How does a small helical protein hold on to a surface where greasy methionine and aromatic side chains lie among lysines, arginines and polar groups? It has to cover the nonpolar parts without stranding the polar ones away from water. That was the problem posed by our target, a PsbP C-terminal domain-containing protein from Cytophagales.

The target sequence: MKYFFIFSTILVLFTSFAAPKFKTVNITKEISVTLPQDFGVMPDDVIATKYPSPRKPLAAYTSPNRLVDFVVTERPSMFHKDDLKMVQQFYKTSINSKYSDVKFIREEISKIKKQDFVIFEFTSTVRDEDRKTNRLAPIRRYTIVQYAVYNEKLYIFTINVPIDLKPAWEKSATQIMESIKVG

The starting minibinder, 63 residues long: QLSAADLAVLQKAVRKFIKKELKELAKGDQSREGQRRMIRKVAKKFPEVYGDEAGLLFFFPPQ

Predicted starting complex, target first:
Amino acid sequence: MKYFFIFSTILVLFTSFAAPKFKTVNITKEISVTLPQDFGVMPDDVIATKYPSPRKPLAAYTSPNRLVDFVVTERPSMFHKDDLKMVQQFYKTSINSKYSDVKFIREEISKIKKQDFVIFEFTSTVRDEDRKTNRLAPIRRYTIVQYAVYNEKLYIFTINVPIDLKPAWEKSATQIMESIKVG
Amino acid sequence: QLSAADLAVLQKAVRKFIKKELKELAKGDQSREGQRRMIRKVAKKFPEVYGDEAGLLFFFPPQ
């Protein structure tokens, strides 16, 4: 009677607060990442809108609200695995060329597990002059991108976060990108 | 699909060209426009390797 309703309410409250859970996602037999459990596969029409390219990403995942994306691109490598300094110089130039403004937080070459990565962590701004649409507010994002040369292929791993979500996501984004296993 | 030998020849040519262009950029216009010109030059010279993935995971704003 009365005690049943009170007891049921208390039980529901005890189940409300669990830590975010992560899952291991196998992108290929040799490549894996740990993503938040609620990340889902990005639909092909969303990929085509957000990441137009003649080459489809190897994999793309997104948060439930589609604001935070994890994307993997694979291609034949135009660099040897020993050319990481050139990879760093070239892709820094590419990043700077694509955005209205870029603020680099971290630029490094480091080994994660057994694989060397070229790593950039940055914030970016895209303004109206760099878009075909008129008088839209600037778009600002927080990004970590990592480049790996493995088996004569270039793998590009990216996590993109809207700038307003950076405080909430910075730790998780770093954890995700540090979880990448190649080979 | 390229053979391993043809890929190695292409990679050597791409490496040589990019090294040259990075050196020229360092001595010249290092502004965003100078960097854009370099990227376009690489993409024009080696479309089969570089292509429009020069945008490499740039997110277009939703409209």

Every structure and outcome here was computed, and none was tested by experiment.

## Mutant 1: I18H/R36E/Q63R

We began with three swaps. Binder I18, in helix 1, lay against target F79, M86 and F90. Binder R36, in helix 2, bonded to target S97 and D130, while the terminal Q63 made only glancing contact.

Together, the swaps were predicted to weaken binding greatly, and no reliable complex emerged. Placing a polar histidine against a greasy patch was a plausible cause, though the three effects could not be separated.

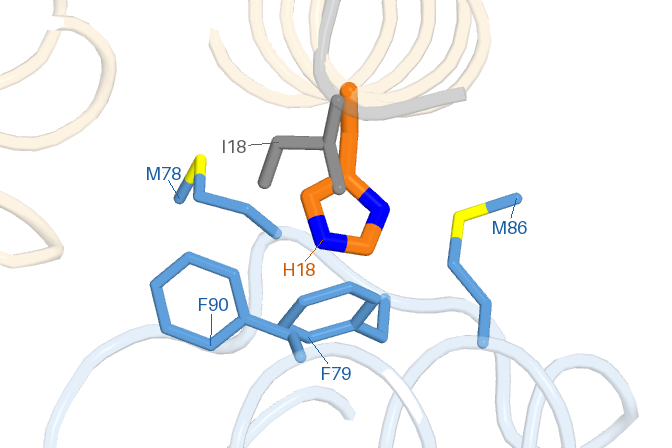
Binder I18H with target M78, F79, M86 and F90, with the old side chain gray, the new one orange and target residues blue. Here and below, any dashes link polar atoms that lie close in one sampled model; the text goes by what most predictions agree on, which may be fewer bonds.

## Mutant 2: P61A

In the binder's tail, P61 rested on target I139. The computed effect of alanine was neutral for binding. A61 only grazed target K50, which suggested that the proline's contact was dispensable.

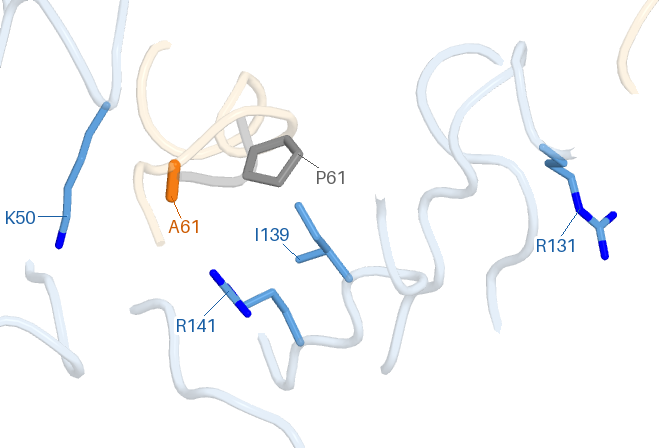
Binder P61A with target K50, R131, I139 and R141.

## Mutant 3: V42I/E53H/F59N

Binder V42 touched target F90, and E53, in helix 3, formed salt bridges with target R55 and R75. The tail's F59 met target Y51, R141 and N160.

The change hurt predicted binding. I42 and H53 both touched target F90, while binder M38 and Y50 lost it, and N59 made almost no contact. Crowding around that target ring may have been responsible.

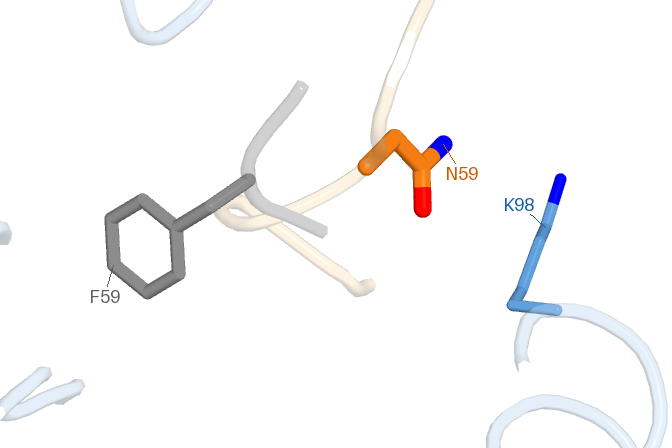
Binder F59N with target K98, the old binder laid onto the new pose.

## Mutant 4: R15K/R32A/D52Y

Binder R15 paired with target D83, R32 bonded to target D130 and the Y99 backbone, and D52 brushed target S53.

The prediction flagged a possible large loss of affinity. In a shifted pose, K15 kept the salt bridge, but A32 had no stable partner and Y52 scarcely reached the target. Losing the long arginine at 32 was one likely contributor.

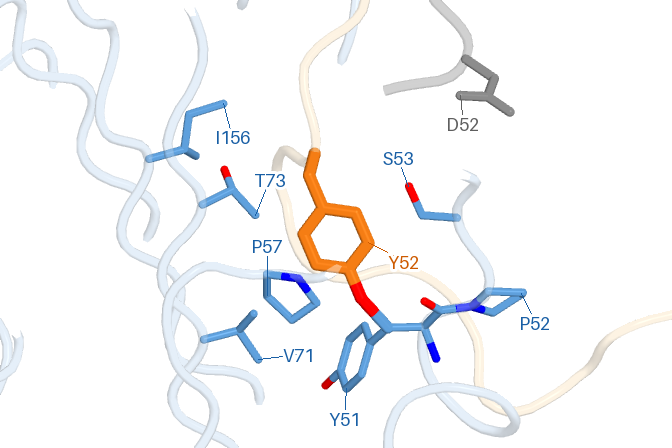
Binder D52Y with target Y51, S53, T73 and I156, the old binder laid onto the new pose.

## Mutant 5: R32N/Y50V/D52Y

Binder R32, with its bonds to target Y99 and D130, and the lightly engaged D52 changed again. So did Y50, which lay on target M78 and F90.

These swaps weakened modelled binding. The binder moved, and Y52 settled against target R75, P76 and M78, but N32 and V50 largely lost touch. The shorter side chains probably gave up more than the new tyrosine supplied.

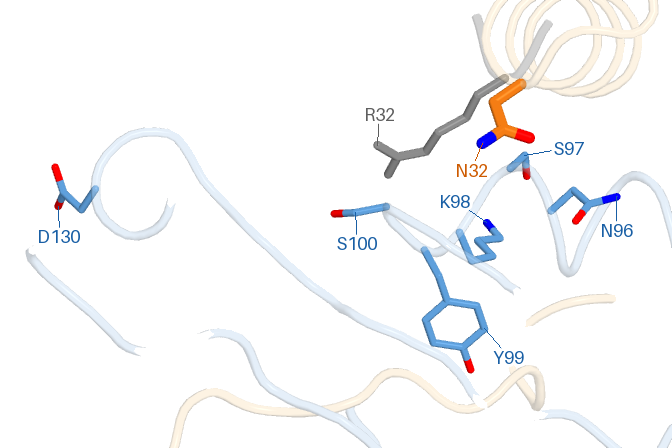
Binder R32N with target N96, Y99, S100 and D130.

## Mutant 6: Q11Y/Q35Y/A54E

Binder Q11 hydrogen-bonded to the target's S77 backbone, Q35 did so to target N96, and A54 skimmed target S94.

The predicted effect was neutral. Both tyrosines packed at the glutamines' sites without those hydrogen bonds, and E54 found no lasting partner. As the pose shifted, binder R15 gained bonds to target M78 and H80, perhaps compensating.

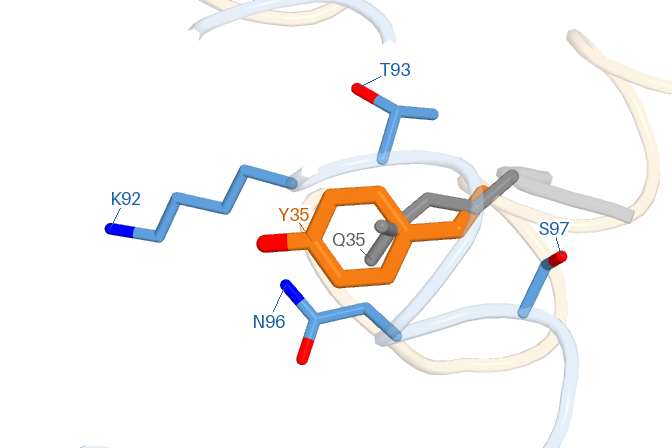
Binder Q35Y with target K92, T93, N96 and S97.

## Mutant 7: Q35I

What about position 35 alone? The binder's glutamine lay along target T93 and N96, hydrogen-bonding to the latter.

The Q35I change badly hurt predicted binding. Isoleucine touched target T93 and S97 but no longer N96. Tyrosine had been tolerated without the hydrogen bond, albeit alongside other swaps, so the trouble may have been a short, branched side chain that could not reach N96.

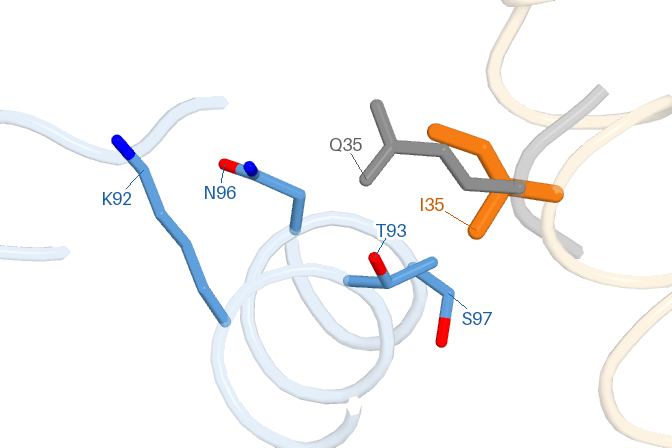
Binder Q35I with target K92, T93, N96 and S97.

## Mutant 8: E53L

Binder E53 paired its negative charge with target R55 and R75. Leucine was flagged as probably leaving computed affinity unchanged. It turned to target F90, while binder D52 picked up a salt bridge to R55, so the neighbouring acid seemed to stand in.

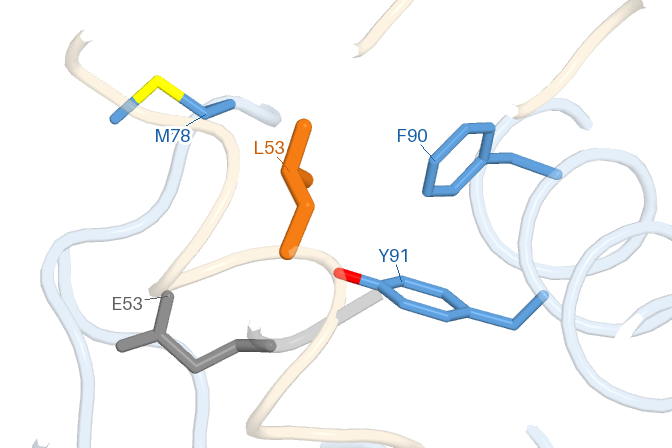
Binder E53L with target M78, F90 and Y91, the old binder laid onto the new pose.

## Mutant 9: L25Y/E48S/G55A

These three binder residues only brushed the target, at T93, R55 and K98 respectively.

The swaps were predicted to weaken binding sharply, leaving no trustworthy pose. The old contacts did not explain this. The binder's own shape may have suffered, since glycine allows turns that alanine resists.

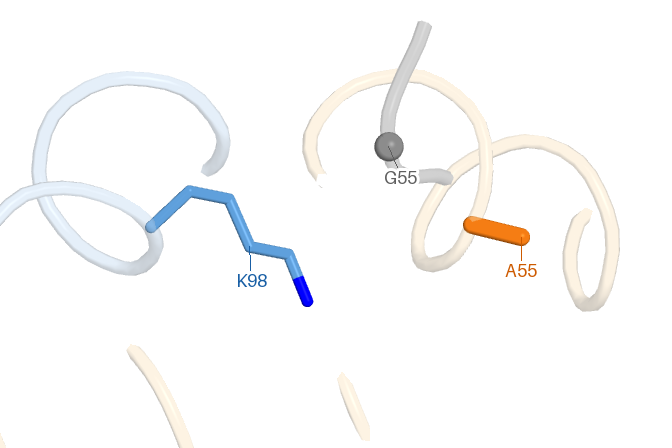
Binder G55A with target K98.

## Mutant 10: K19Y

In helix 1, binder K19 leaned on target M86. The modelled effect was neutral for binding. Tyrosine kept that contact, although the pose shifted and the tail traded partners. Apparently either a ring or lysine's hydrocarbon stem could cover the methionine.

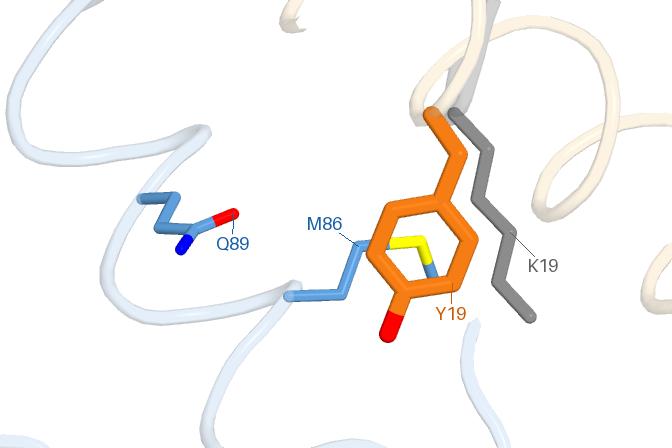
Binder K19Y with target M86 and Q89.

## Mutant 11: Y50F

This swap removed just the hydroxyl from binder Y50, whose ring touched target M78 and F90.

The change helped predicted binding, and this mutant replaced the starting design as the current lead. F50 still met target F90, and several contacts elsewhere disappeared, so contacts alone did not explain the gain. Perhaps this greasy spot preferred a large ring with no hydroxyl to strip of water, which would also fit valine's failure to reach it.

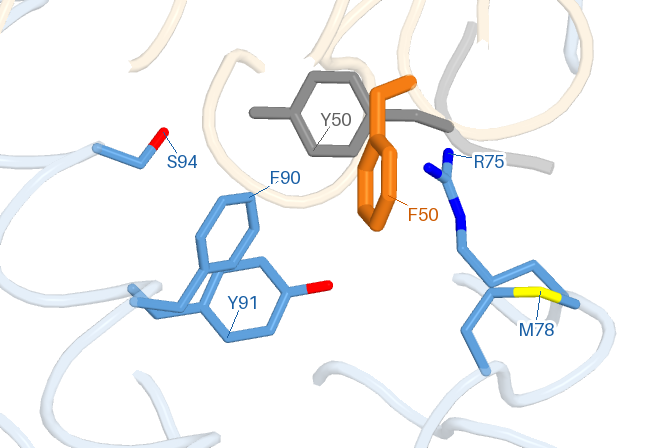
Binder Y50F with target R75, M78, F90, Y91 and S94.

## Mutant 12: F59G

In the current lead, now carrying F50, binder F59 lay against target Y99 and F122. The prediction flagged little likely change in affinity, and the swap was not kept. Glycine made only faint contacts with target Y51, T158 and N160, suggesting that the ring was no essential anchor.

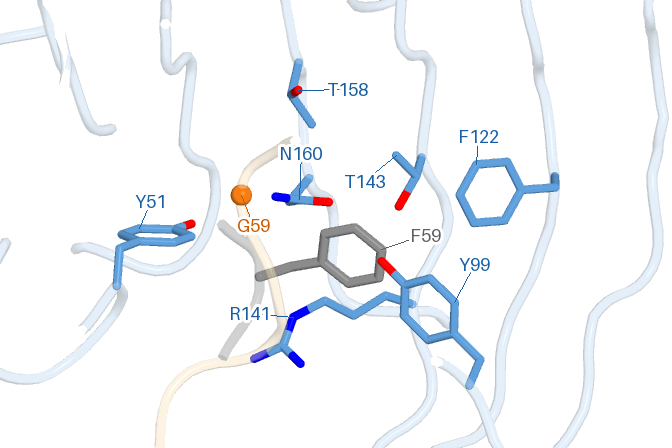
Binder F59G with target Y51, Y99, F122, T158 and N160.

## Mutant 13: L7F/L56Y/L57G

Binder L7 just reached target M78. In the tail, L56 skimmed target Y91, S94 and Y147, and L57 rested on target K98.

The swaps strengthened modelled binding, and all three joined F50 in the current lead. In a shifted pose, F7 covered target P76 and M78, while Y56 only grazed target K98. The backbone of G57 hydrogen-bonded to target R141 and the K98 backbone. Both the broader ring and the more pliable backbone could have helped, but neither was tested alone.

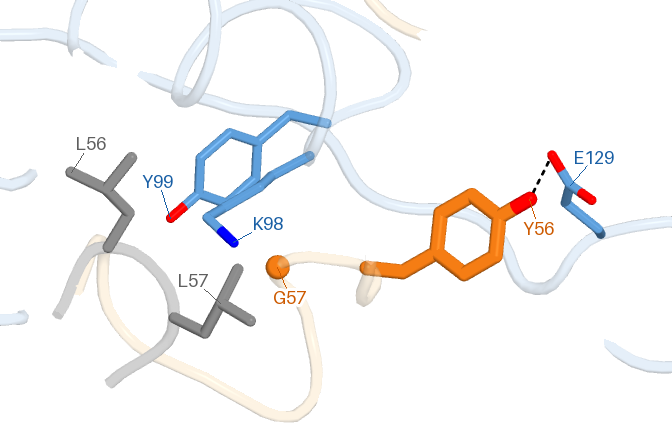
Binder L56Y/L57G with target K98, Y99 and E129, the old binder laid onto the new pose.

## Mutant 14: R36I

In the current lead, binder R36 simply lay against target S97. The computed effect was neutral, so arginine stayed. Isoleucine made the same contact, implying that this pose did not need a positive charge there.

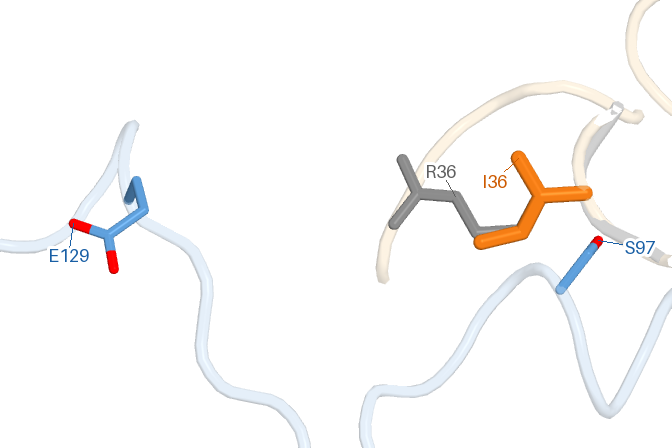
Binder R36I with target S97 and E129.

## Mutant 15: R15I/R32F/D52N

Binder R15 paired with target D83, R32 hydrogen-bonded to the target backbone at N96 and Y99, and D52 bridged target R55 and R75.

The change severely hurt predicted binding. The pose moved, leaving I15 on target M86, F32 on target N96 and N52 without a steady partner. Binder F50 also lost target M78 and F79. Nonpolar contact apparently could not replace these polar links all at once.

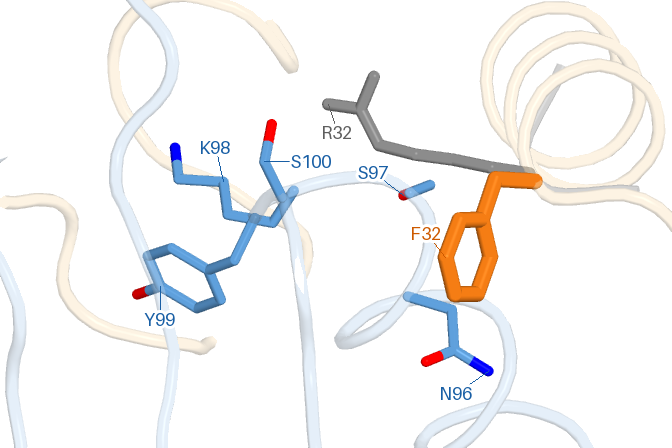
Binder R32F with target N96, S97, K98, Y99 and S100.

## The resulting design

The overall best was mutant 13, carrying L7F/Y50F/L56Y/L57G. It was predicted to bind far better than the starting design, with a confidently modelled interface.

Its sequence: QLSAADFAVLQKAVRKFIKKELKELAKGDQSREGQRRMIRKVAKKFPEVFGDEAGYGFFFPPQ

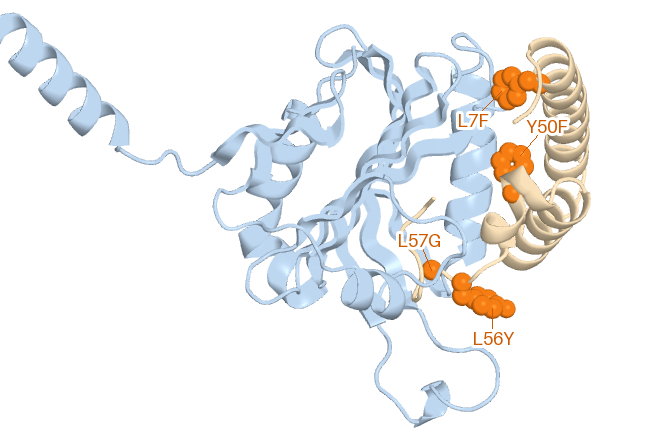
The whole final complex, with the target pale blue, the binder pale orange and side chains that differ from the start as orange spheres.

So what did this target want? The predictions favored a nonpolar core over target M78, F79, M86 and F90, supplied by binder V14, I18, M38, I39, V42 and F50. The cleanest evidence was for phenylalanine over tyrosine at 50. An aromatic at binder position 7 and glycine at 57 were favored as part of a group that included Y56.

Around that core, the predictions favored polar side chains with reach: binder Q35 extending to target N96, a positive charge at 15 for target D83, arginine at 32 for the target backbone, and an acid at 52 or 53 for target R55 and R75. Binder positions 19, 36, 53, 59 and 61 each tolerated a single swap. The changes to avoid were isoleucine at 35, removing several polar links together, and the combinations I18H/R36E/Q63R and L25Y/E48S/G55A, whose individual culprits remained unknown.